# Side-chain changes in a minibinder against a DUF952 domain-containing protein

Target, a DUF952 domain-containing protein from an Actinomycetota bacterium: MVEHGSDTILHCFTPEEWAQAEATGVISPPSLEAEGFVHCSTDAQIDGVLERFYADVDEVVVGEVDLHRLTYLAPDSEVRWEAPAHPDGSPNTTAEADQRFPHVYGPIPLAAVTTTRVR

Starting binder, 90 residues: SVSLEEFERVKKAVMEALERGDFDEAIRILKDLLSKVSPRRAEFFMEEYEEGGGSPEEIRRLIIIGLNYLKAYLSWKERRRRRARRRRAQ

Here is the predicted structure of the unmutated complex.
């Protein structure tokens, strides 16, 4: 029995970001430069992320990043599970403080993405 | 460690080898640089090269993706290093 289901995180691409990743072979979105990490999410979190942050984006590409492949291909791109930060600096609510989102501290080789879906 | 200036010099050498069609030289140069930065990435790069079907277009794309990854990684590390320096200086 192969146990791989819990070793995947998701990254949302706008169409432009997806085209850039396809062309370069690398996931290096603006957040990597601006914040130092790539935003990702879990399966349980993805619908909320799409509703809150991508409602105005047609054809969001959701890529499944295999954490075993990521560790092998880019061991220095560490995954950290962190609470969200509000742009205005307000503190997290109790529920938000209990949420942890996967942040990848480094670029992600596109080869670590195993499946994509348009949402 | 490898600086962005060293990366740009090496990238130029890789691209010049590609222009001449000297894929073996381009691969060798890129592998050497990858090995200094990420030995596992260098290993994967060589596995992809050795296992691939080997059309010139496929080889060129593999090399370009390797350069793109290095650029992104080195740029990210430089920004992280600059942020750490500013925090200590404050």

The site consists largely of target loops and the helical segments beside them. Binder helix 3 lies against target Y72, L73 and P75, while helix 4 runs from target E22–V26, across P107, to L32–G36. All structures and binding effects here are computed and would need testing by experiment.

Each candidate is made from and compared with the reference, the best design so far. Residues belong to the binder unless assigned to the target.

## R40M+E47M+A72P

In helix 3, R40 rests on target P75 and E47 grazes target Y72; in helix 4, A72 sits against target P107. Predicted engagement of the target wanes sharply. No reliable pose emerges. Proline probably disrupts helix 4, although the methionines may contribute.

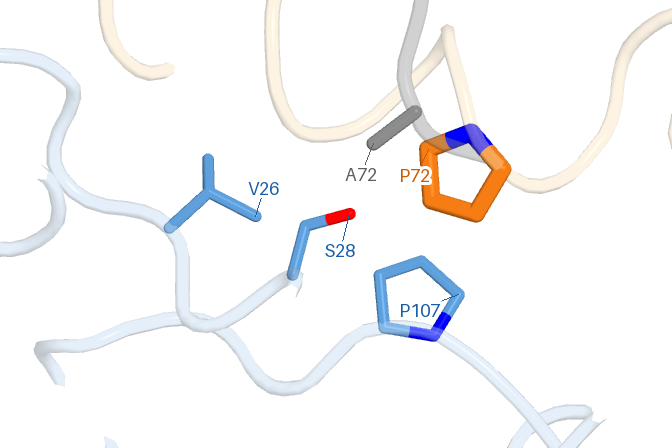
A72P, laid onto the earlier pose near target V26, S28 and P107, with the old side chain gray, the new one orange and target residues blue. These views use one predicted model apiece and draw its polar contacts as dashes; a bond that most other predictions lack is treated as absent in the text.

## A72H+R83W

A72 contacts target P107, and R83, further along helix 4, brushes target E33 and A34. The computed verdict is strongly detrimental. H72 reaches target V26 and hydrogen-bonds to target S28, while W83 lies on target E35 and G36. However, Y69 loses its packing against target P107, and W76 against target G36. The added bulk may displace these aromatic neighbours.

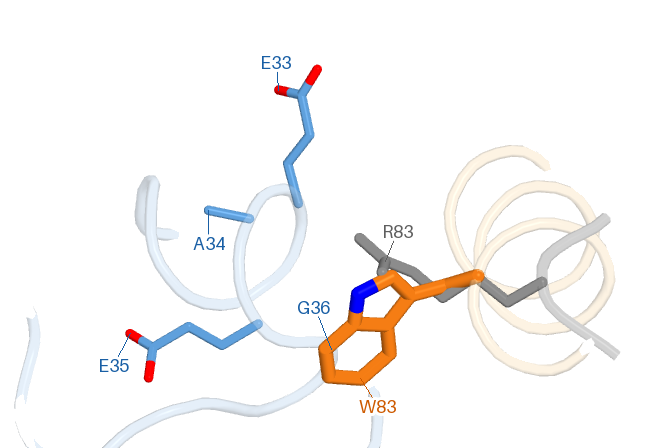
R83W beside target E33, A34, E35 and G36.

## F44Q+S75R

F44 in helix 3 lies against target Y72 and L73; S75 in helix 4 has no stable partner. The pair is expected to raise affinity. Q44 contacts target Y72 and P75, and R75 forms a salt bridge with target E33. The new charge pair and a slimmer, polar residue at 44 are both plausible contributors. This candidate becomes the reference.

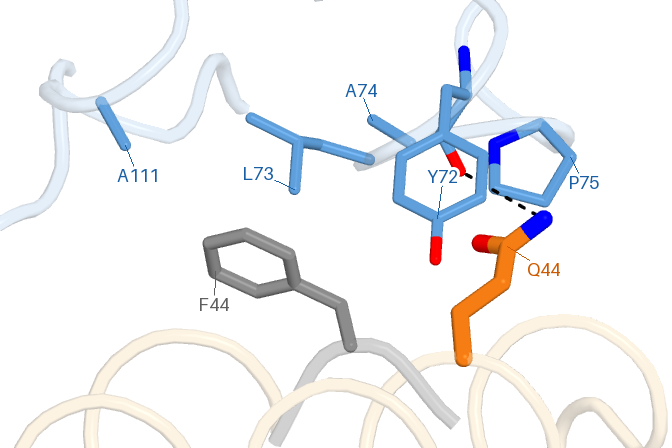
F44Q with target Y72, L73, A74, P75 and A111.

## E48V+R61E+A72E

E48 in helix 3 skims target L73, R61 in helix 4 now lacks a steady contact, and A72 meets target P107. Modelled engagement weakens. V48 finds target Y72, E61 stays unengaged, and E72 adds target V26 and a hydrogen bond to target S28. I65 and N68 lose packing against target G25 and T24, respectively. As with histidine, a larger residue at 72 may gain contacts at its neighbours' expense.

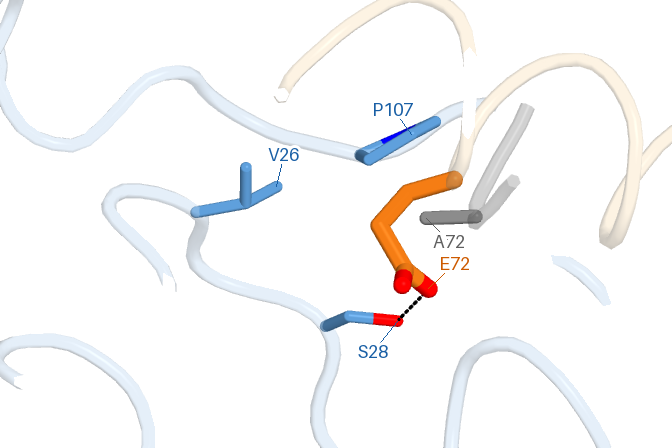
A72E near target V26, S28 and P107.

## R61K+I65N

R61 has no lasting partner, whereas I65 in helix 4 covers target G25. The prediction is unfavorable. K61 remains free, and N65 only brushes target T24 and G25. Glycine leaves its backbone exposed, and a small polar amide probably covers that surface less well than isoleucine.

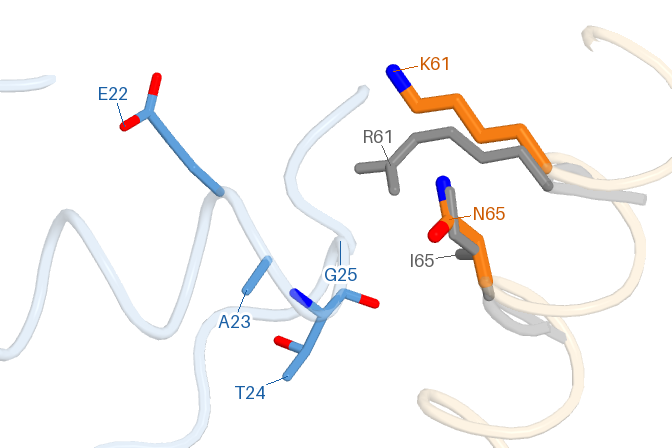
I65N and R61K with target E22, A23, T24 and G25.

## R40N+R83F

In this reference, R40 contacts target P75 and forms a salt bridge with target D76. R83 hydrogen-bonds to the backbone of target E33 and lies against target E35. Affinity is expected to fall. The pose shifts, with N40 on target Y72 and P75 and F83 hardly reaching target A34. Removing two positive charges beside acidic residues, along with their polar bonds, may explain the loss.

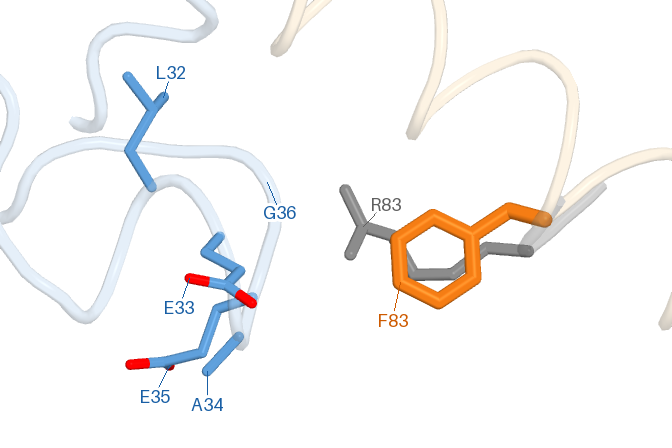
R83F beside target L32, E33, A34, E35 and G36.

## R41V+Y69V+W76I

R41 in helix 3 grazes target L73 and P75. In helix 4, Y69 contacts target V26, A74, P107 and P109 and hydrogen-bonds to target S77. W76 lies among target L32, G36, Y105 and G106, bonding to the G36 backbone. Predicted engagement declines. V41 meets target P75 and D76, but V69 makes only glancing contacts and I76 keeps just target L32 and G106. Short branched side chains apparently cannot replace the rings' broad surfaces and hydrogen bonds.

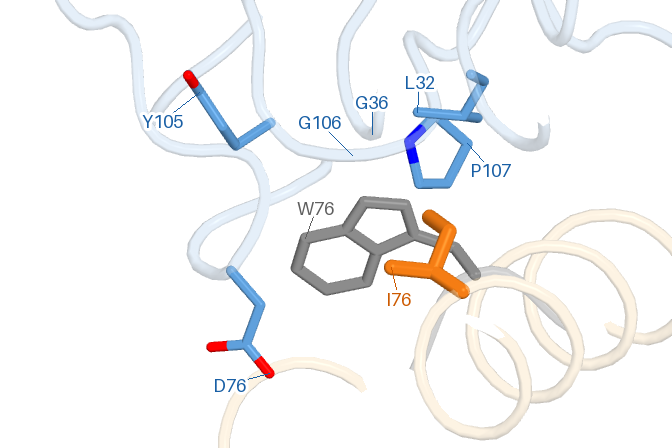
W76I among target L32, G36, D76, Y105, G106 and P107.

## R40H+R61F

R40 pairs with target D76 and rests on target P75; R61 is unengaged. The computed effect is severely detrimental. H40 retains only the proline contact, and F61 finds no partner. Target D76 loses its salt bridge and trades a hydrogen bond from S38 for one from Y73. These modest differences do not explain the size of the drop.

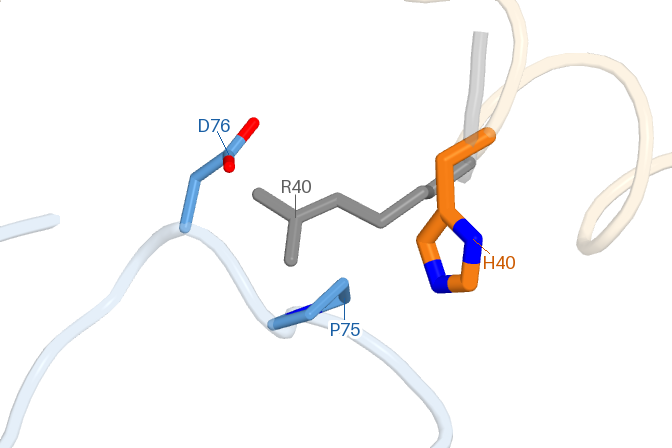
R40H near target P75 and D76.

## R40K+E47H

R40 engages target P75 and D76, and E47 hydrogen-bonds to target Y72. The changes are expected to leave affinity essentially intact. K40 keeps the proline contact without the salt bridge, and H47 packs against target Y72. Neither polar bond seems indispensable, though the changes could offset each other. The reference stays.

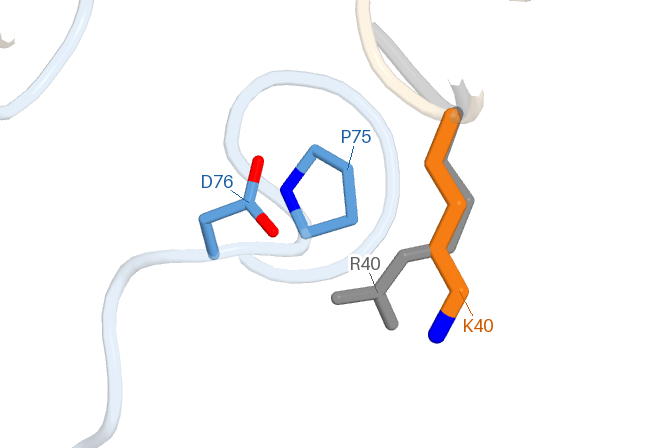
R40K near target P75 and D76.

## R41L+Y73R+R75K

R41 skims target L73 and P75, Y73 in helix 4 lies on target D76 and P107, and R75 pairs with target E33. Engagement wanes in the model. L41 meets target P75, and R73 keeps the tyrosine's packing partners while bonding to target S77 and the D76 backbone. K75 holds no steady contact. Losing the salt bridge or the rigid aromatic ring may outweigh the new bonds.

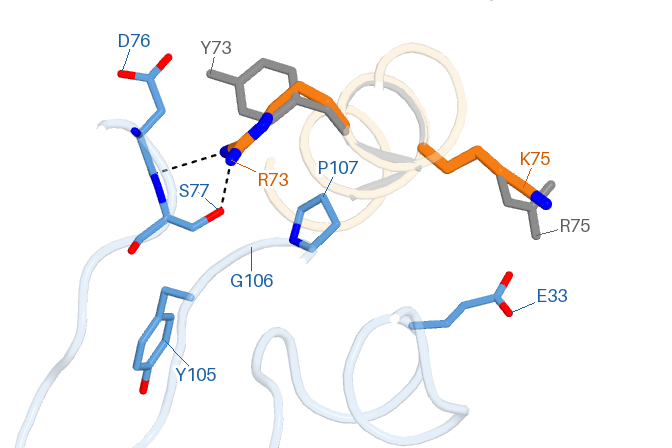
Y73R and R75K with target E33, D76, S77, Y105, G106 and P107.

## R40M+Q44W

R40 contacts target P75 and D76, and Q44 contacts target Y72 and P75. The predicted verdict is detrimental. M40 only grazes target T71 and P75, W44 lies on target Y72 and L73, and S38 loses its bond to target D76. A large ring at 44 may seat helix 3 less well, but its effect is confounded with R40M.

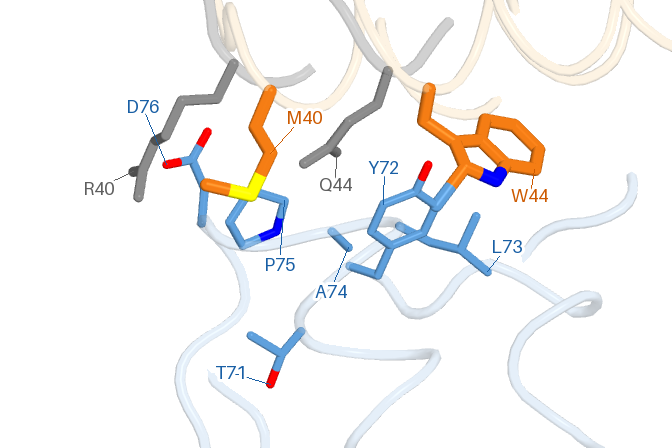
Q44W and R40M with target T71, Y72, L73, A74, P75 and D76.

## I65V+N68R+W76H

Along helix 4, I65 covers target G25, N68 touches target T24 and bonds to its backbone, and W76 sits between target L32 and G106. Affinity is expected to drop steeply. The binder has no dependable pose. Shrinking two packing residues while lengthening a short hydrogen-bonding one probably disturbs too much of the helix face.

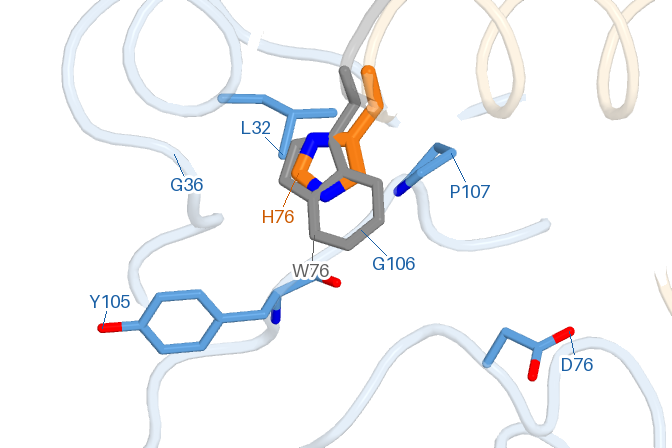
W76H with target L32, G36, D76, Y105, G106 and P107.

## R61Y+Y69L+W76T

R61 is unengaged, Y69 reaches target P107 and P109, and W76 contacts target L32, G36, Y105 and G106. Computed engagement falls markedly. Again, the placement of the binder is uncertain. This second joint replacement of Y69 and W76 suggests that one or both anchor it.

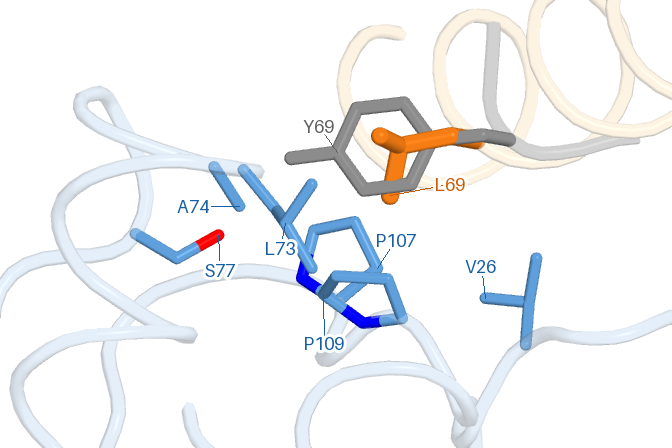
Y69L near target V26, L73, A74, S77, P107 and P109.

## Q44F+I65Q

Q44 touches target Y72 and P75, and I65 touches target G25. The computed result is unfavorable. The restored F44 contacts target Y72, L73 and A111, and Q65 still meets target G25. Y69 loses target V26 and Y73 loses target P107, although W76 gains the latter. More nonpolar contact at 44 may come at the cost of helix 4's fit, but I65Q could also be responsible.

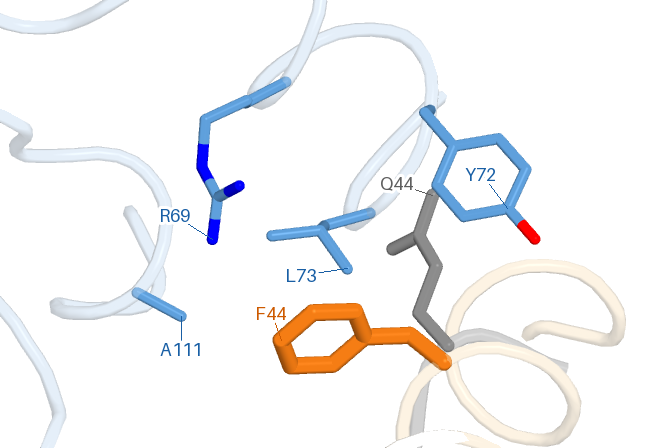
Q44F near target R69, Y72, L73 and A111, with the old binder laid onto the new pose.

## R40G+R41L+I65Y

R40 engages target P75 and D76, R41 brushes target L73 and P75, and I65 covers target G25. The combination is expected to increase affinity. The pose shifts, leaving G40 nearly free and L41 against target L73 and P109. Y65 spreads over target E22, T24 and G25 and hydrogen-bonds to the E22 backbone. S38 now bonds to the backbone of target L73, and Y73 to target D76.

The tyrosine plausibly covers the exposed backbone better, while removing R40 may let leucine reach a nonpolar patch. R41L also appeared in a weaker candidate, so context may matter, and no single change can take the credit. This design becomes the reference.

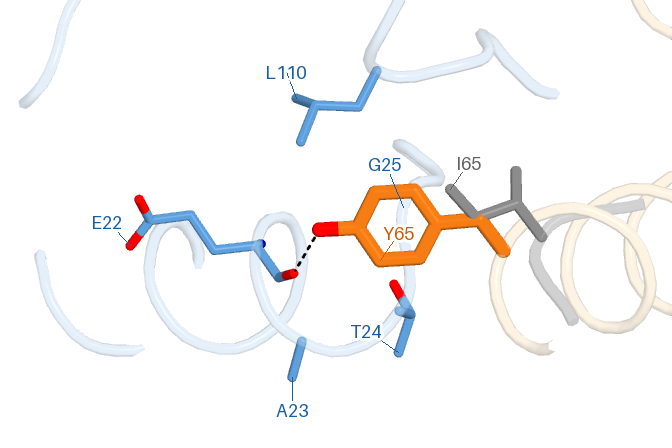
I65Y with target E22, A23, T24, G25 and L110.

## Q44L+Y65Q+Y69H

Q44 now hydrogen-bonds to target R69 and touches target L73. Y65 spans target E22, T24 and G25, and Y69 contacts target A74, P107 and P109. Predicted engagement wanes greatly. Each replacement keeps one target partner: L73 for L44, G25 for Q65 and P109 for H69. Two lost hydrogen bonds and reduced aromatic coverage probably account for the decline.

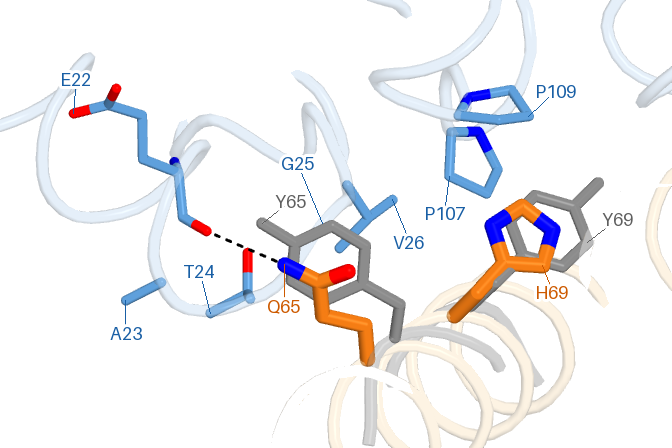
Y65Q and Y69H with target E22, A23, T24, G25, V26, P107 and P109.

## G40V+L41I+R79N

G40 skims target Y72 and L73, L41 rests on target L73 and P109, and R79 in helix 4 lies against target E33. The modelled verdict is detrimental. I41 moves to target P75, which V40 brushes, and S38 loses its backbone bond to target L73. N79 scarcely reaches target E33. Branching near the backbone may hinder the seating of helix 3, and asparagine lacks arginine's reach and charge.

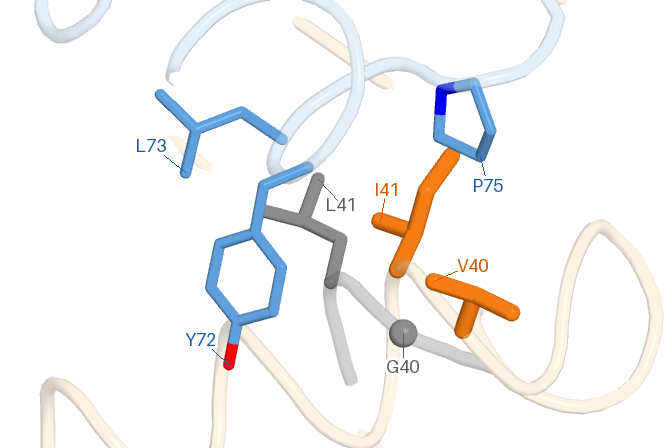
L41I and G40V near target Y72, L73 and P75, with the old binder laid onto the new pose.

## E43L+Y69I

E43 in helix 3 grazes target Y72, while Y69 contacts target A74, P107 and P109. A large loss of affinity is expected. L43 remains peripheral, I69 only brushes target G25, V26 and P109, and W76 loses its hydrogen bond to target G36. With little altered at 43, the missing tyrosine is the likelier cause; its flat ring suits packing against prolines.

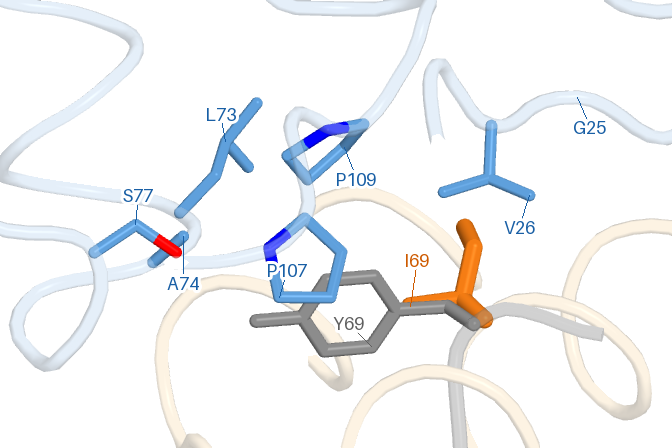
Y69I near target G25, V26, L73, A74, S77, P107 and P109.

## L33F+G40R+G66A

L33 in helix 2 and G66 in helix 4 have no stable target contact, and G40 lightly touches target Y72 and L73. Predicted engagement persists about unchanged. F33 and A66 stay unengaged. R40 regains its salt bridge with target D76 and bonds to the target P75 backbone, while L41 leaves target L73 and P109 for P75. The two arrangements of helix 3 appear comparable, and the reference stays.

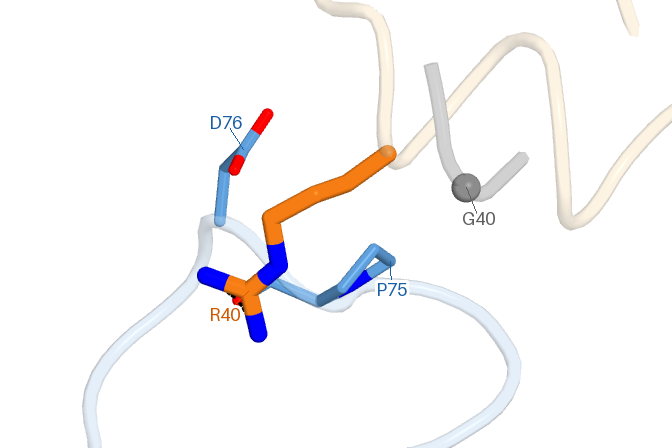
G40R near target P75 and D76, with the old binder laid onto the new pose.

## The final design and what the target favors

The best design carries R40G+R41L+F44Q+I65Y+S75R: SVSLEEFERVKKAVMEALERGDFDEAIRILKDLLSKVSPGLAEQFMEEYEEGGGSPEEIRRLIIYGLNYLKAYLRWKERRRRRARRRRAQ

It is predicted to bind better than the start, with a confidently modelled interface.

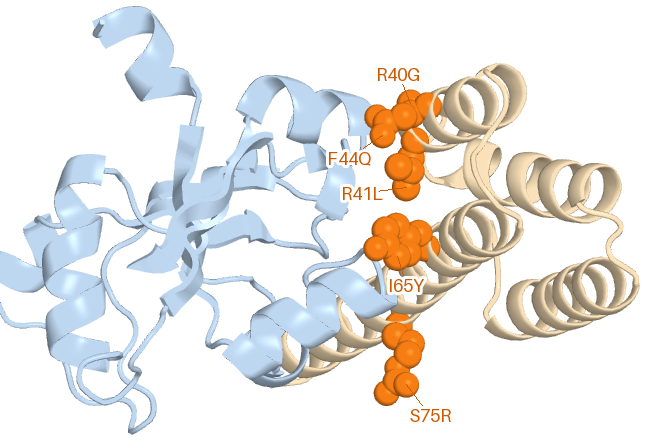
The final complex, with the target pale blue, the binder pale orange and side chains that differ from the start as orange spheres.

The predictions favor an aromatic face on helix 4: Y65 over target E22–G25, Y69 against target P107 and P109, Y73 bonding to target D76, and W76 between target L32 and Y105–P107. Between these rings, they favor short side chains, with N68 bonding to the target T24 backbone and A72 against target P107. Arginines at 79 and 83 suit the acidic region around target E33. R75 is also retained, although its salt bridge is not among the final contacts.

On helix 3, the models favor polar Q44 beside target R69 and L73, and leucine at 41 against target L73 and P109. Position 40 appears to accommodate glycine or arginine with different contacts.

Since every candidate combines changes, these preferences are inferences. The predictions argue against smaller side chains at 69 or 76, proline or bulk at 72, and aromatic residues at 44 or 83. They favor new contacts that leave the aromatic face of helix 4 seated on the target.